Sequence changes in a minibinder against an Actinophytocola O-methyltransferase domain-containing protein

Target sequence: MKGTEDNLLTEPALDAPRIVSAYDWGALGDVIDVGGGDGTLLIALLNEYPALRGQVLDLPDVAEWARKRIDAAGLADRGGAIAGDFFDELPAGAEGYLLAYVLRNRDDEDARRILRRCAEAAGEDGAVFVIETVAERGAHRDLPALTALVESAGLVVADVHDAGEVAVLELSNR

Starting binder sequence: EDWEEYWRRRSLARREARAELKRRIRELAARGDPDGIDRYAEEAFEKYPGLSTWTKRLARRMVDEAKGAIAER

Predicted complex (target, then binder):
């Protein structure tokens, strides 16, 4: 029985209900869940906010899986998935670009690259949302460190919304 | 395929609407007419149905900044 690695892997599954309730996501209109994986968060958002439309952006095989899950959830009229690499140029025009649990295992250089791509796609009219566990135990970055990282990428923290052990950082260009 | 084209067309239309809102607010600010800016903002929300609440908040912020610039003269 080995107790050391297992004790360090105590991260909970995505806490979609707390994230969904932490911000009025429906106000955004169009979102891209950058690195959105199997679509769990986007599906929860679309179910709660009928005015919201969105896409998962992830690598080809992951995006195909997210598309199937979104279709199976009955959300194909408002939800989808596109293949992309978040180190490359992202589709422009959405009001919100979400990075949920994307930066947590990335070093600062890669995290800044990802943040800059989101900032470029959002432009002056959109916002970037970083959604990360910031609790001390197991977190790669606490809130001050995450704020410093975001600012080093040229973004401004406009607001921070509490979702329990998760923080939702609302970011803008400038 | 159909979804990707729909999204692309929707995204373009929404960006064009936001650009037109910004252009018109700037034009009205150059005329120095703060009441005209307020009337345009209300009319624009009717002209572009489907604008998100987010975009309407952005437009209001631009209106407030433009009126502040007029008042500084």
């Amino acid at each position: 029985m080995k107790g050391t690695e297992d004790n360090l892997l105590t991260e909970p599954a995505l806490d979609a209900p707390r994230i969904v309730s932490a911000y009025d996501w429906g106000a955004l209109g169009d979102v891209i869940d950058v690195g959105g994986g199997d679509g769990t968060l986007l599906i929860a958002l679309l179910n709660e906010y009928p005015a919201l439309r969105g896409q998962v952006l992830d690598l080809p095989d992951v995006a195909e899986w997210a598309r199937k899950r979104i279709d199976a959830a009955g959300l194909a009229d408002r939800g989808g998935a596109i293949a992309g690499d978040f180190f490359d140029e992202l589709p422009a025009g959405a009001e919100g670009y979400l990075l949920a649990y994307v930066l947590r295992n990335r070093d600062d250089e890669d995290a800044r690259r990802i943040l800059r791509r989101c900032a470029e796609a959002a432009g002056e009219d959109g916002a970037v949302f970083v959604i990360e566990t910031v609790a001390e135990r197991g977190a790669h970055r606490d809130l001050p460190a995450l704020t410093a990282l975001v600012e080093s990428a040229g973004l401004v923290v406009a607001d921070v919304h509490d979702a329990g052990e998760v923080a939702v950082l609302e970011l803008s260009n400038r | 395929e159909d979804w990707e084209e729909y999204w692309r067309r929707r995204s373009l239309a929404r960006r064009e609407a936001r650009a037109e809102l910004k252009r018109r607010i700037r034009e009205l600010a150059a005329r120095g007419d703060p009441d005209g800016i307020d009337r345009y903002a209300e009319e624009a929300f009717e002209k572009y149905p489907g604008l998100s609440t987010w975009t309407k908040r952005l437009a209001r912020r631009m209106v407030d900044e433009a009126k502040g610039a007029i008042a500084e003269r």

All structures and binding effects described here were computed, and experiments would be needed to confirm them.

1. The mutant W7M/R10K/K22E/L58A came out about level with the starting design in the prediction. In the binder's first helix, Trp7 had lain against target Asp30, Ile32, Gly54 and Gln55, whereas Met7 met only Gly93. Lys10 kept the salt bridge Arg10 had made with target Asp30, no longer sat near the like-charged Arg53, and reached Glu95 and the Gly93 backbone. Binder Glu22 gave up the salt bridges to target Glu124 and Asp125, and Ala58, in the third helix, only grazed Asp125. The binder shifted position, so gains may have offset losses. The starting design remained the running best.

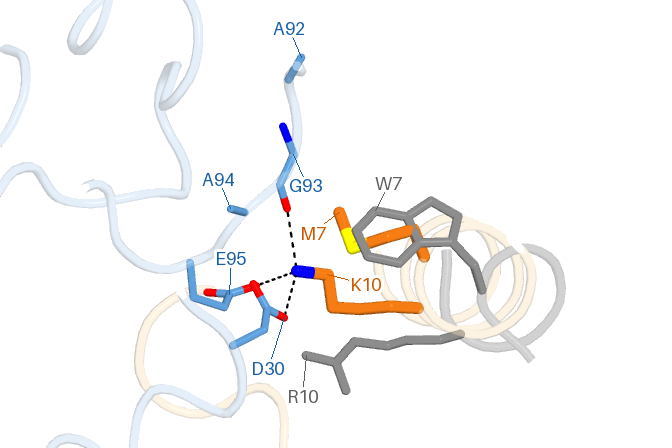
W7M and R10K near target Asp30, Gly93 and Glu95, with the old binder laid onto the new pose, old side chains in gray, new ones in orange and target residues in blue. Here and below, any dashes link polar atoms that lie close in one sampled model; the text counts only contacts that most of the models share.

2. With W7K/R14E/R15W/T53D, the modelled interface deteriorated. The mutant could not be placed reliably, leaving its contacts unknown. Binder Arg14 had formed salt bridges with target Asp30 and Glu95, which a glutamate would be expected to repel, and Lys7 lacked the broad ring of Trp7. Binder Arg15 and Thr53 had rested against target Gly93 and Ala27, respectively. No single change could be blamed.

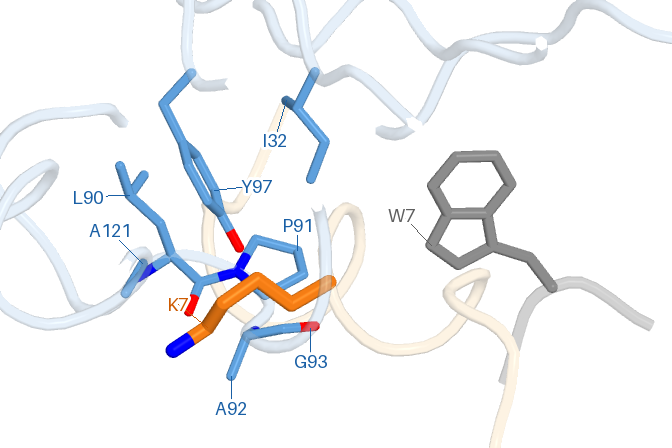
W7K, with the mutant laid onto the earlier pose, shown with target residues including Ile32, Ala92 and Gly93.

3. L58T was predicted to bind much more weakly. Binder Leu58 had leaned against target Asp125, and the threonine mutant had no dependable placement. Losing that contact was an incomplete explanation, because alanine had been tolerated here in mutant 1, alongside other changes. Threonine's branching close to the backbone may have suited the third helix poorly.

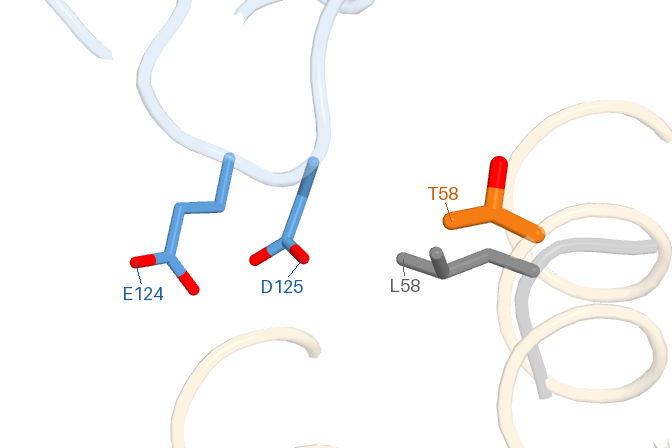
L58T beside target Glu124 and Asp125.

4. T53E made no appreciable difference to the prediction and was not kept. At the start of the binder's third helix, both Thr53 and Glu53 touched target Ala27 and shared a backbone-to-backbone hydrogen bond with it. Such a bond needs no particular side chain, which may explain the tolerance.

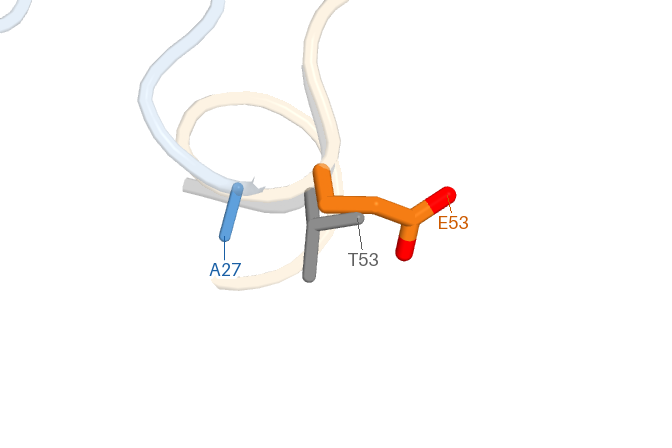
T53E beside target Ala27.

5. For W54H, the modelled interface deteriorated sharply. Binder Trp54, in the third helix, had fitted against target Leu28, Glu95 and Ala127 while hydrogen bonding to the backbones of Ala27 and Asp125. The mutant's position on the target was uncertain. The smaller, more polar histidine probably could not both cover this surface and reach Asp125.

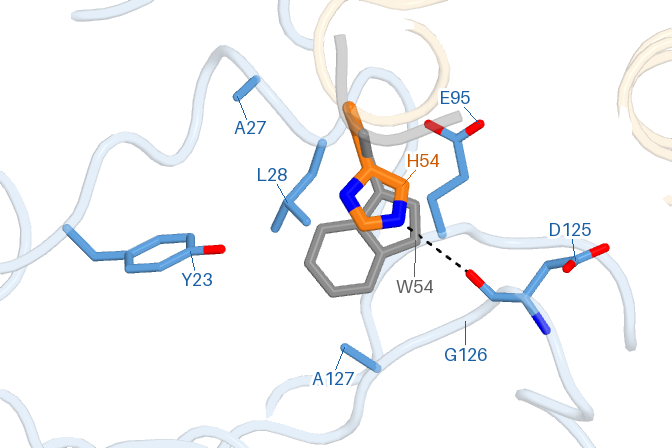
W54H among target residues including Ala27, Leu28, Glu95, Asp125 and Ala127.

6. R18Q came out far behind in the prediction. From the first helix, binder Arg18 had formed salt bridges with target Glu95 and Asp125, lain along Asp125 and hydrogen bonded to the Gly93 backbone. No trustworthy arrangement emerged for the mutant. A neutral glutamine cannot form salt bridges, which plausibly mattered in this otherwise unchanged binder.

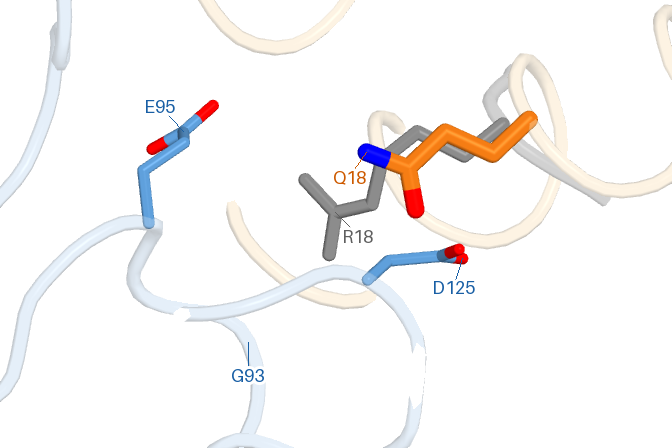
R18Q near target Gly93, Glu95 and Asp125.

7. The combination W3Y/R18D/R57F/L58N was computed to be unfavorable, and its binding geometry was unresolved. Binder Trp3 had hydrogen bonded to target Gln55 and covered Arg78, Gly79 and Gly80. Binder Arg57 had only brushed target Asp24 and Ala27, and Leu58 had contacted Asp125. Putting an acid at position 18, which had faced target Glu95 and Asp125, was a plausible liability, but its effect could not be separated from the others.

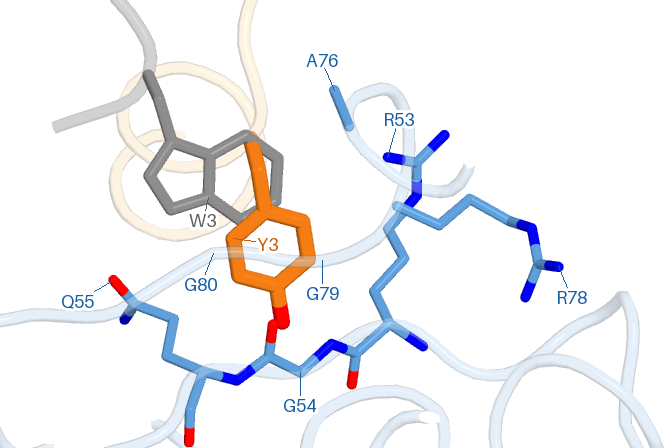
W3Y, with the mutant laid onto the earlier pose, near target Gln55, Arg78, Gly79 and Gly80.

8. Y6M/R10H/R18V/L58N was expected to bind about as well as the running best and was not adopted. Binder Met6 lost the hydrogen bond from Tyr6 to target Arg53. His10 still touched Arg53 but lacked both the Asp30 salt bridge and the clash of like charges. Binder Val18 and Asn58 made only marginal contact with target Asp125. Meanwhile, binder Arg14 gained a hydrogen bond to the target's Gly93 backbone and closer contact with Glu95, perhaps taking over part of Arg18's role. Neither Arg18 nor Leu58 was therefore indispensable in every context.

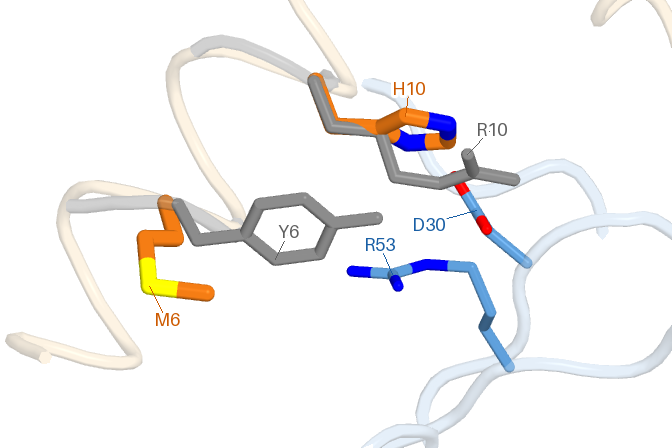
R10H and Y6M near target Asp30 and Arg53.

9. T53M was expected to be a weaker binder. Binder Thr53 had sat against target Ala27, but the methionine mutant could not be positioned with any certainty. Since the similarly long glutamate had been tolerated, size alone did not account for the result, and the contacts offered no explanation.

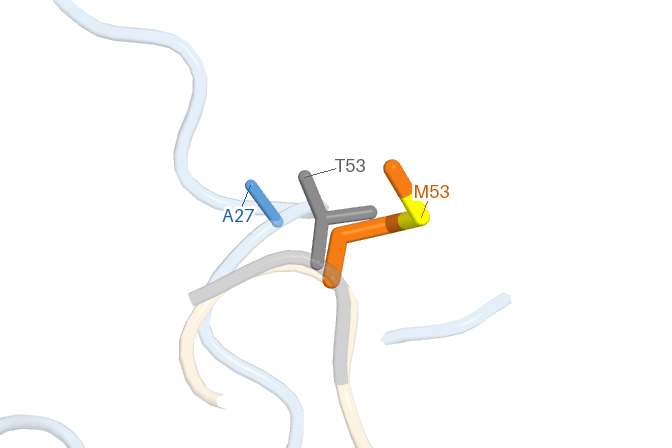
T53M beside target Ala27.

10. R57L fell behind in the prediction, with no well-defined complex. Arg57, in the binder's third helix, had made only glancing contact with target Asp24 and Ala27. Its positive charge may nevertheless have helped near this acidic surface, an attraction leucine could not provide.

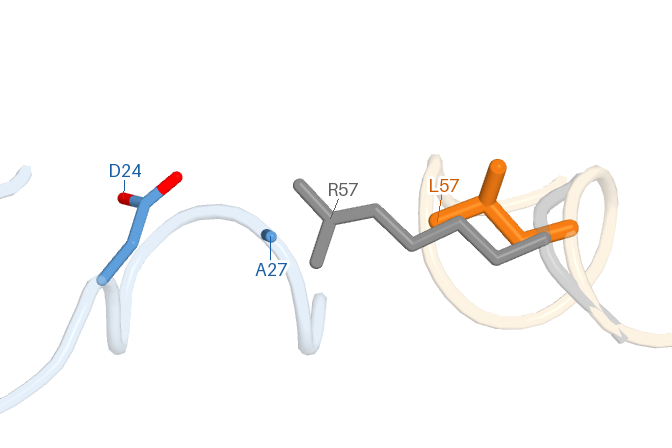
R57L near target Asp24 and Ala27.

11. With W3F/S11V/T55S/E65K, the modelled interface improved. Binder Phe3 lost the tryptophan's hydrogen bond to target Gln55 but lay across Gln55, Arg78, Gly79 and Gly80, and also reached Asp77. Val11 exchanged the serine's hydrogen bond to the target's Ala92 backbone for packing against Asp30 and Gly93. In the third helix, Ser55 preserved the hydrogen bond to target Glu95, while position 65 had no lasting target contact before or after. Binder Arg57 gained a salt bridge to target Asp24 and Arg14 moved against Glu95, although Arg10 and Arg14 packed less against Asp30 and Arg18 lost its bond to Gly93. This mutant alone could not show which change helped. All four were carried forward as the running best.

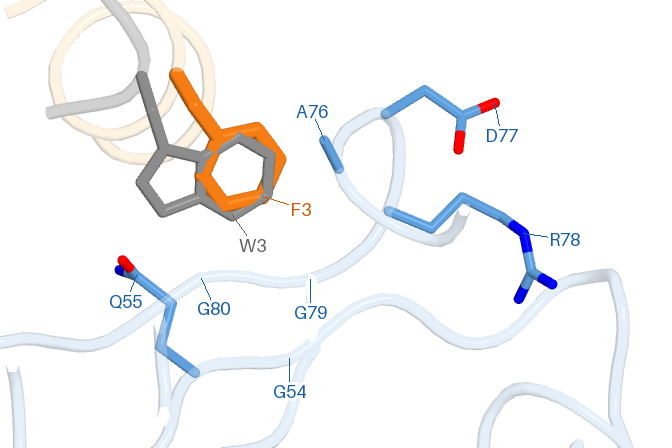
W3F near target Gln55, Asp77, Arg78, Gly79 and Gly80.

12. The reversion F3W was computed to be strongly unfavorable. Binder Trp3 touched target Ala76, Gly79 and Gly80 but lacked the contacts Phe3 had made with Gln55, Asp77 and Arg78. Glycines leave the backbone exposed for a flat ring to lie on, and in this background the smaller ring apparently fitted better. The comparison isolated phenylalanine as important to the running best.

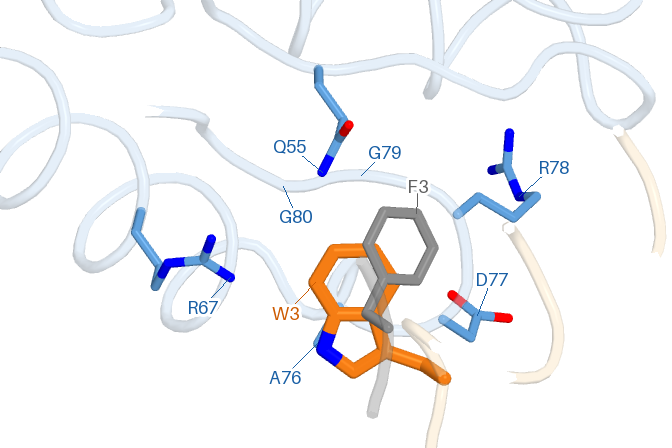
F3W near target residues including Gln55, Ala76, Gly79 and Gly80.

13. E4Q was predicted to bind more tightly. Near the start of the first helix, binder Glu4 had scarcely reached target Gln55 and Ile82, whereas Gln4 hydrogen bonded to Gln55. Binder Arg10 also gained a hydrogen bond to the target's Gly29 backbone. An amide can donate as well as accept hydrogen bonds, and removing a negative charge may also have suited this acidic target. The mutant became the running best.

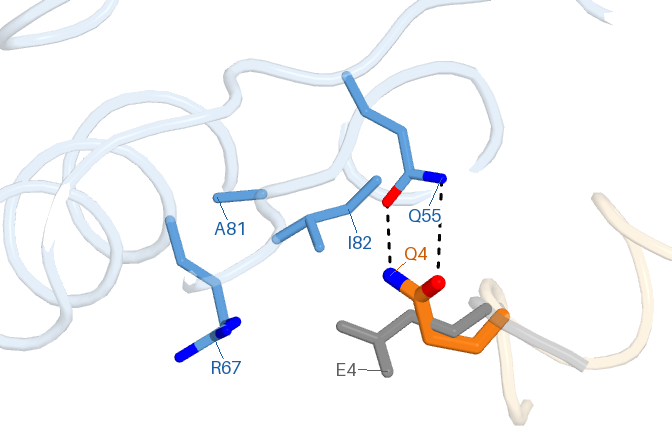
E4Q near target Gln55, Ala81 and Ile82.

14. F3V was expected to be a much weaker binder. Binder Val3 retained only a faint contact with target Gln55 and none with the stretch from Asp77 to Gly80. The hydrogen bonds from binder Gln4 to target Gln55 and from Arg10 to Gly29 also disappeared, and new packing of Gln4 against Ile82 and Arg14 against Asp30 did not compensate. Valine was probably too short to cover this surface.

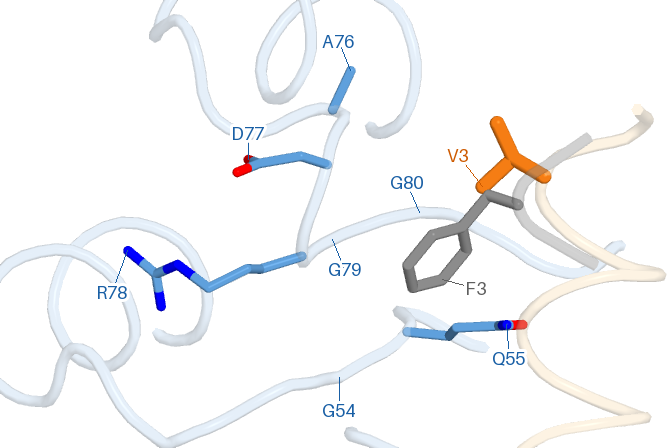
F3V near target Gln55, Asp77, Arg78, Gly79 and Gly80.

15. K22R came out ahead in the prediction. Further along the first helix, binder Arg22 kept the lysine's salt bridges to target Glu124 and Asp125 and additionally lay against Glu124. Binder Val11 and Arg15 also gained contact with target Asp30 and Gly93, respectively. Arginine's longer reach and broad charged group may have engaged the acidic pair more fully. This change was added to the running best.

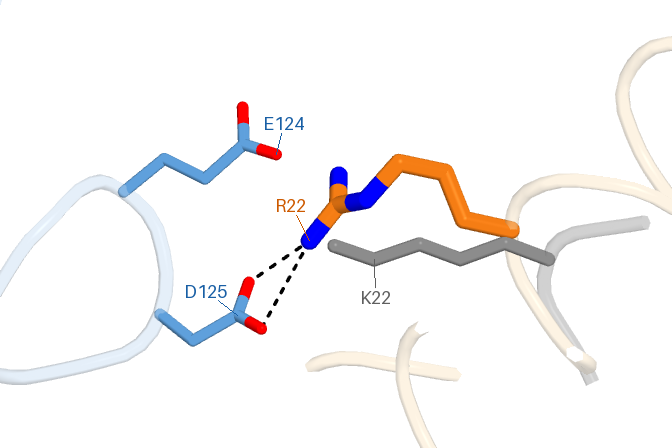
K22R beside target Glu124 and Asp125.

16. Y6E left the modelled interface about as favorable as before and was not retained. Binder Glu6 hardly reached target Arg53, to which Tyr6 had hydrogen bonded, and formed no salt bridge despite the opposite charges. Binder Arg14 gained contact with target Gly29, while Arg10 lost its bond to Gly29 and Val11 its contact with Asp30. Together with mutant 8, this suggested that the tyrosine's hydrogen bond contributed little.

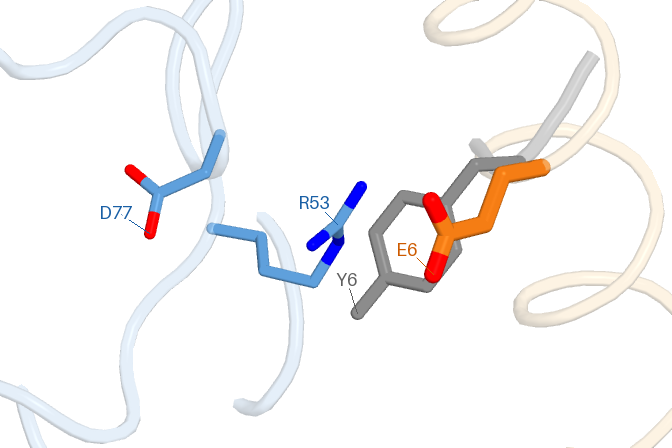
Y6E near target Arg53 and Asp77.

17. T53E, now made in the running best from mutant 15, was predicted to bind more weakly and was discarded. Binder Glu53 again preserved the backbone hydrogen bond and contact with target Ala27. Elsewhere, binder Arg14 packed less against target Glu95, while Arg10 gained contact with Asp30, Arg18 a hydrogen bond to Gly93 and Arg26 a salt bridge to Glu124. These contacts did not explain the decline, but a change that had been neutral in the starting design was evidently not neutral here.

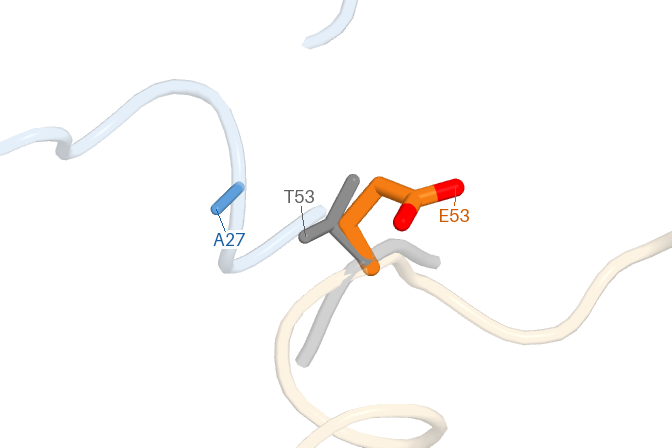
T53E shown with target Ala27.

The best design overall was mutant 15, carrying W3F/E4Q/S11V/K22R/T55S/E65K. It came out far ahead of the starting design in the prediction, and its interface was modelled with confidence.

Final binder sequence: EDFQEYWRRRVLARREARAELRRRIRELAARGDPDGIDRYAEEAFEKYPGLSTWSKRLARRMVDKAKGAIAER

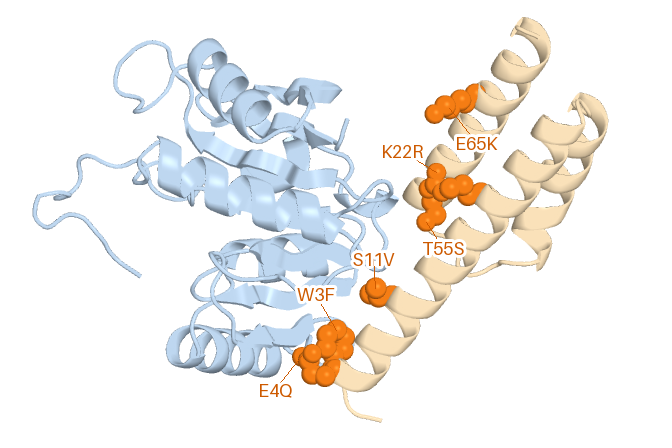
The whole final complex, with the target in pale blue, the binder in pale orange and side chains that differ from the start as orange spheres.

The predictions favored a binder with well-fitted aromatic rings and positive charges facing the target's acidic residues. At binder position 3, they preferred phenylalanine over target Gln55 and Asp77 to Gly80, beside a neutral Gln4 that hydrogen bonded to Gln55 and the Ala81 backbone. Binder Trp54 covered target Leu28, Glu95, Ala127 and Glu170, and Trp7 covered Asp30 to Ile32 and Arg53 to Gln55, although Trp7 was never changed alone. Arginines at binder positions 10, 14, 18, 22 and 57 paired with target Asp24, Asp30, Glu95, Glu124 and Asp125, with single changes supporting arginine at 18, 22 and 57. Hydroxyl groups at binder positions 52 and 55 suited target Glu95, and Thr53 suited the backbone contact with Ala27, while position 6 was permissive. The predictions disfavored valine or tryptophan at position 3, histidine at 54, glutamine at 18, leucine at 57, threonine at 58, and methionine or, in the final background, glutamate at 53. Acids at positions 14 and 18 also appeared unfavorable, though they were tested only in combination with other changes.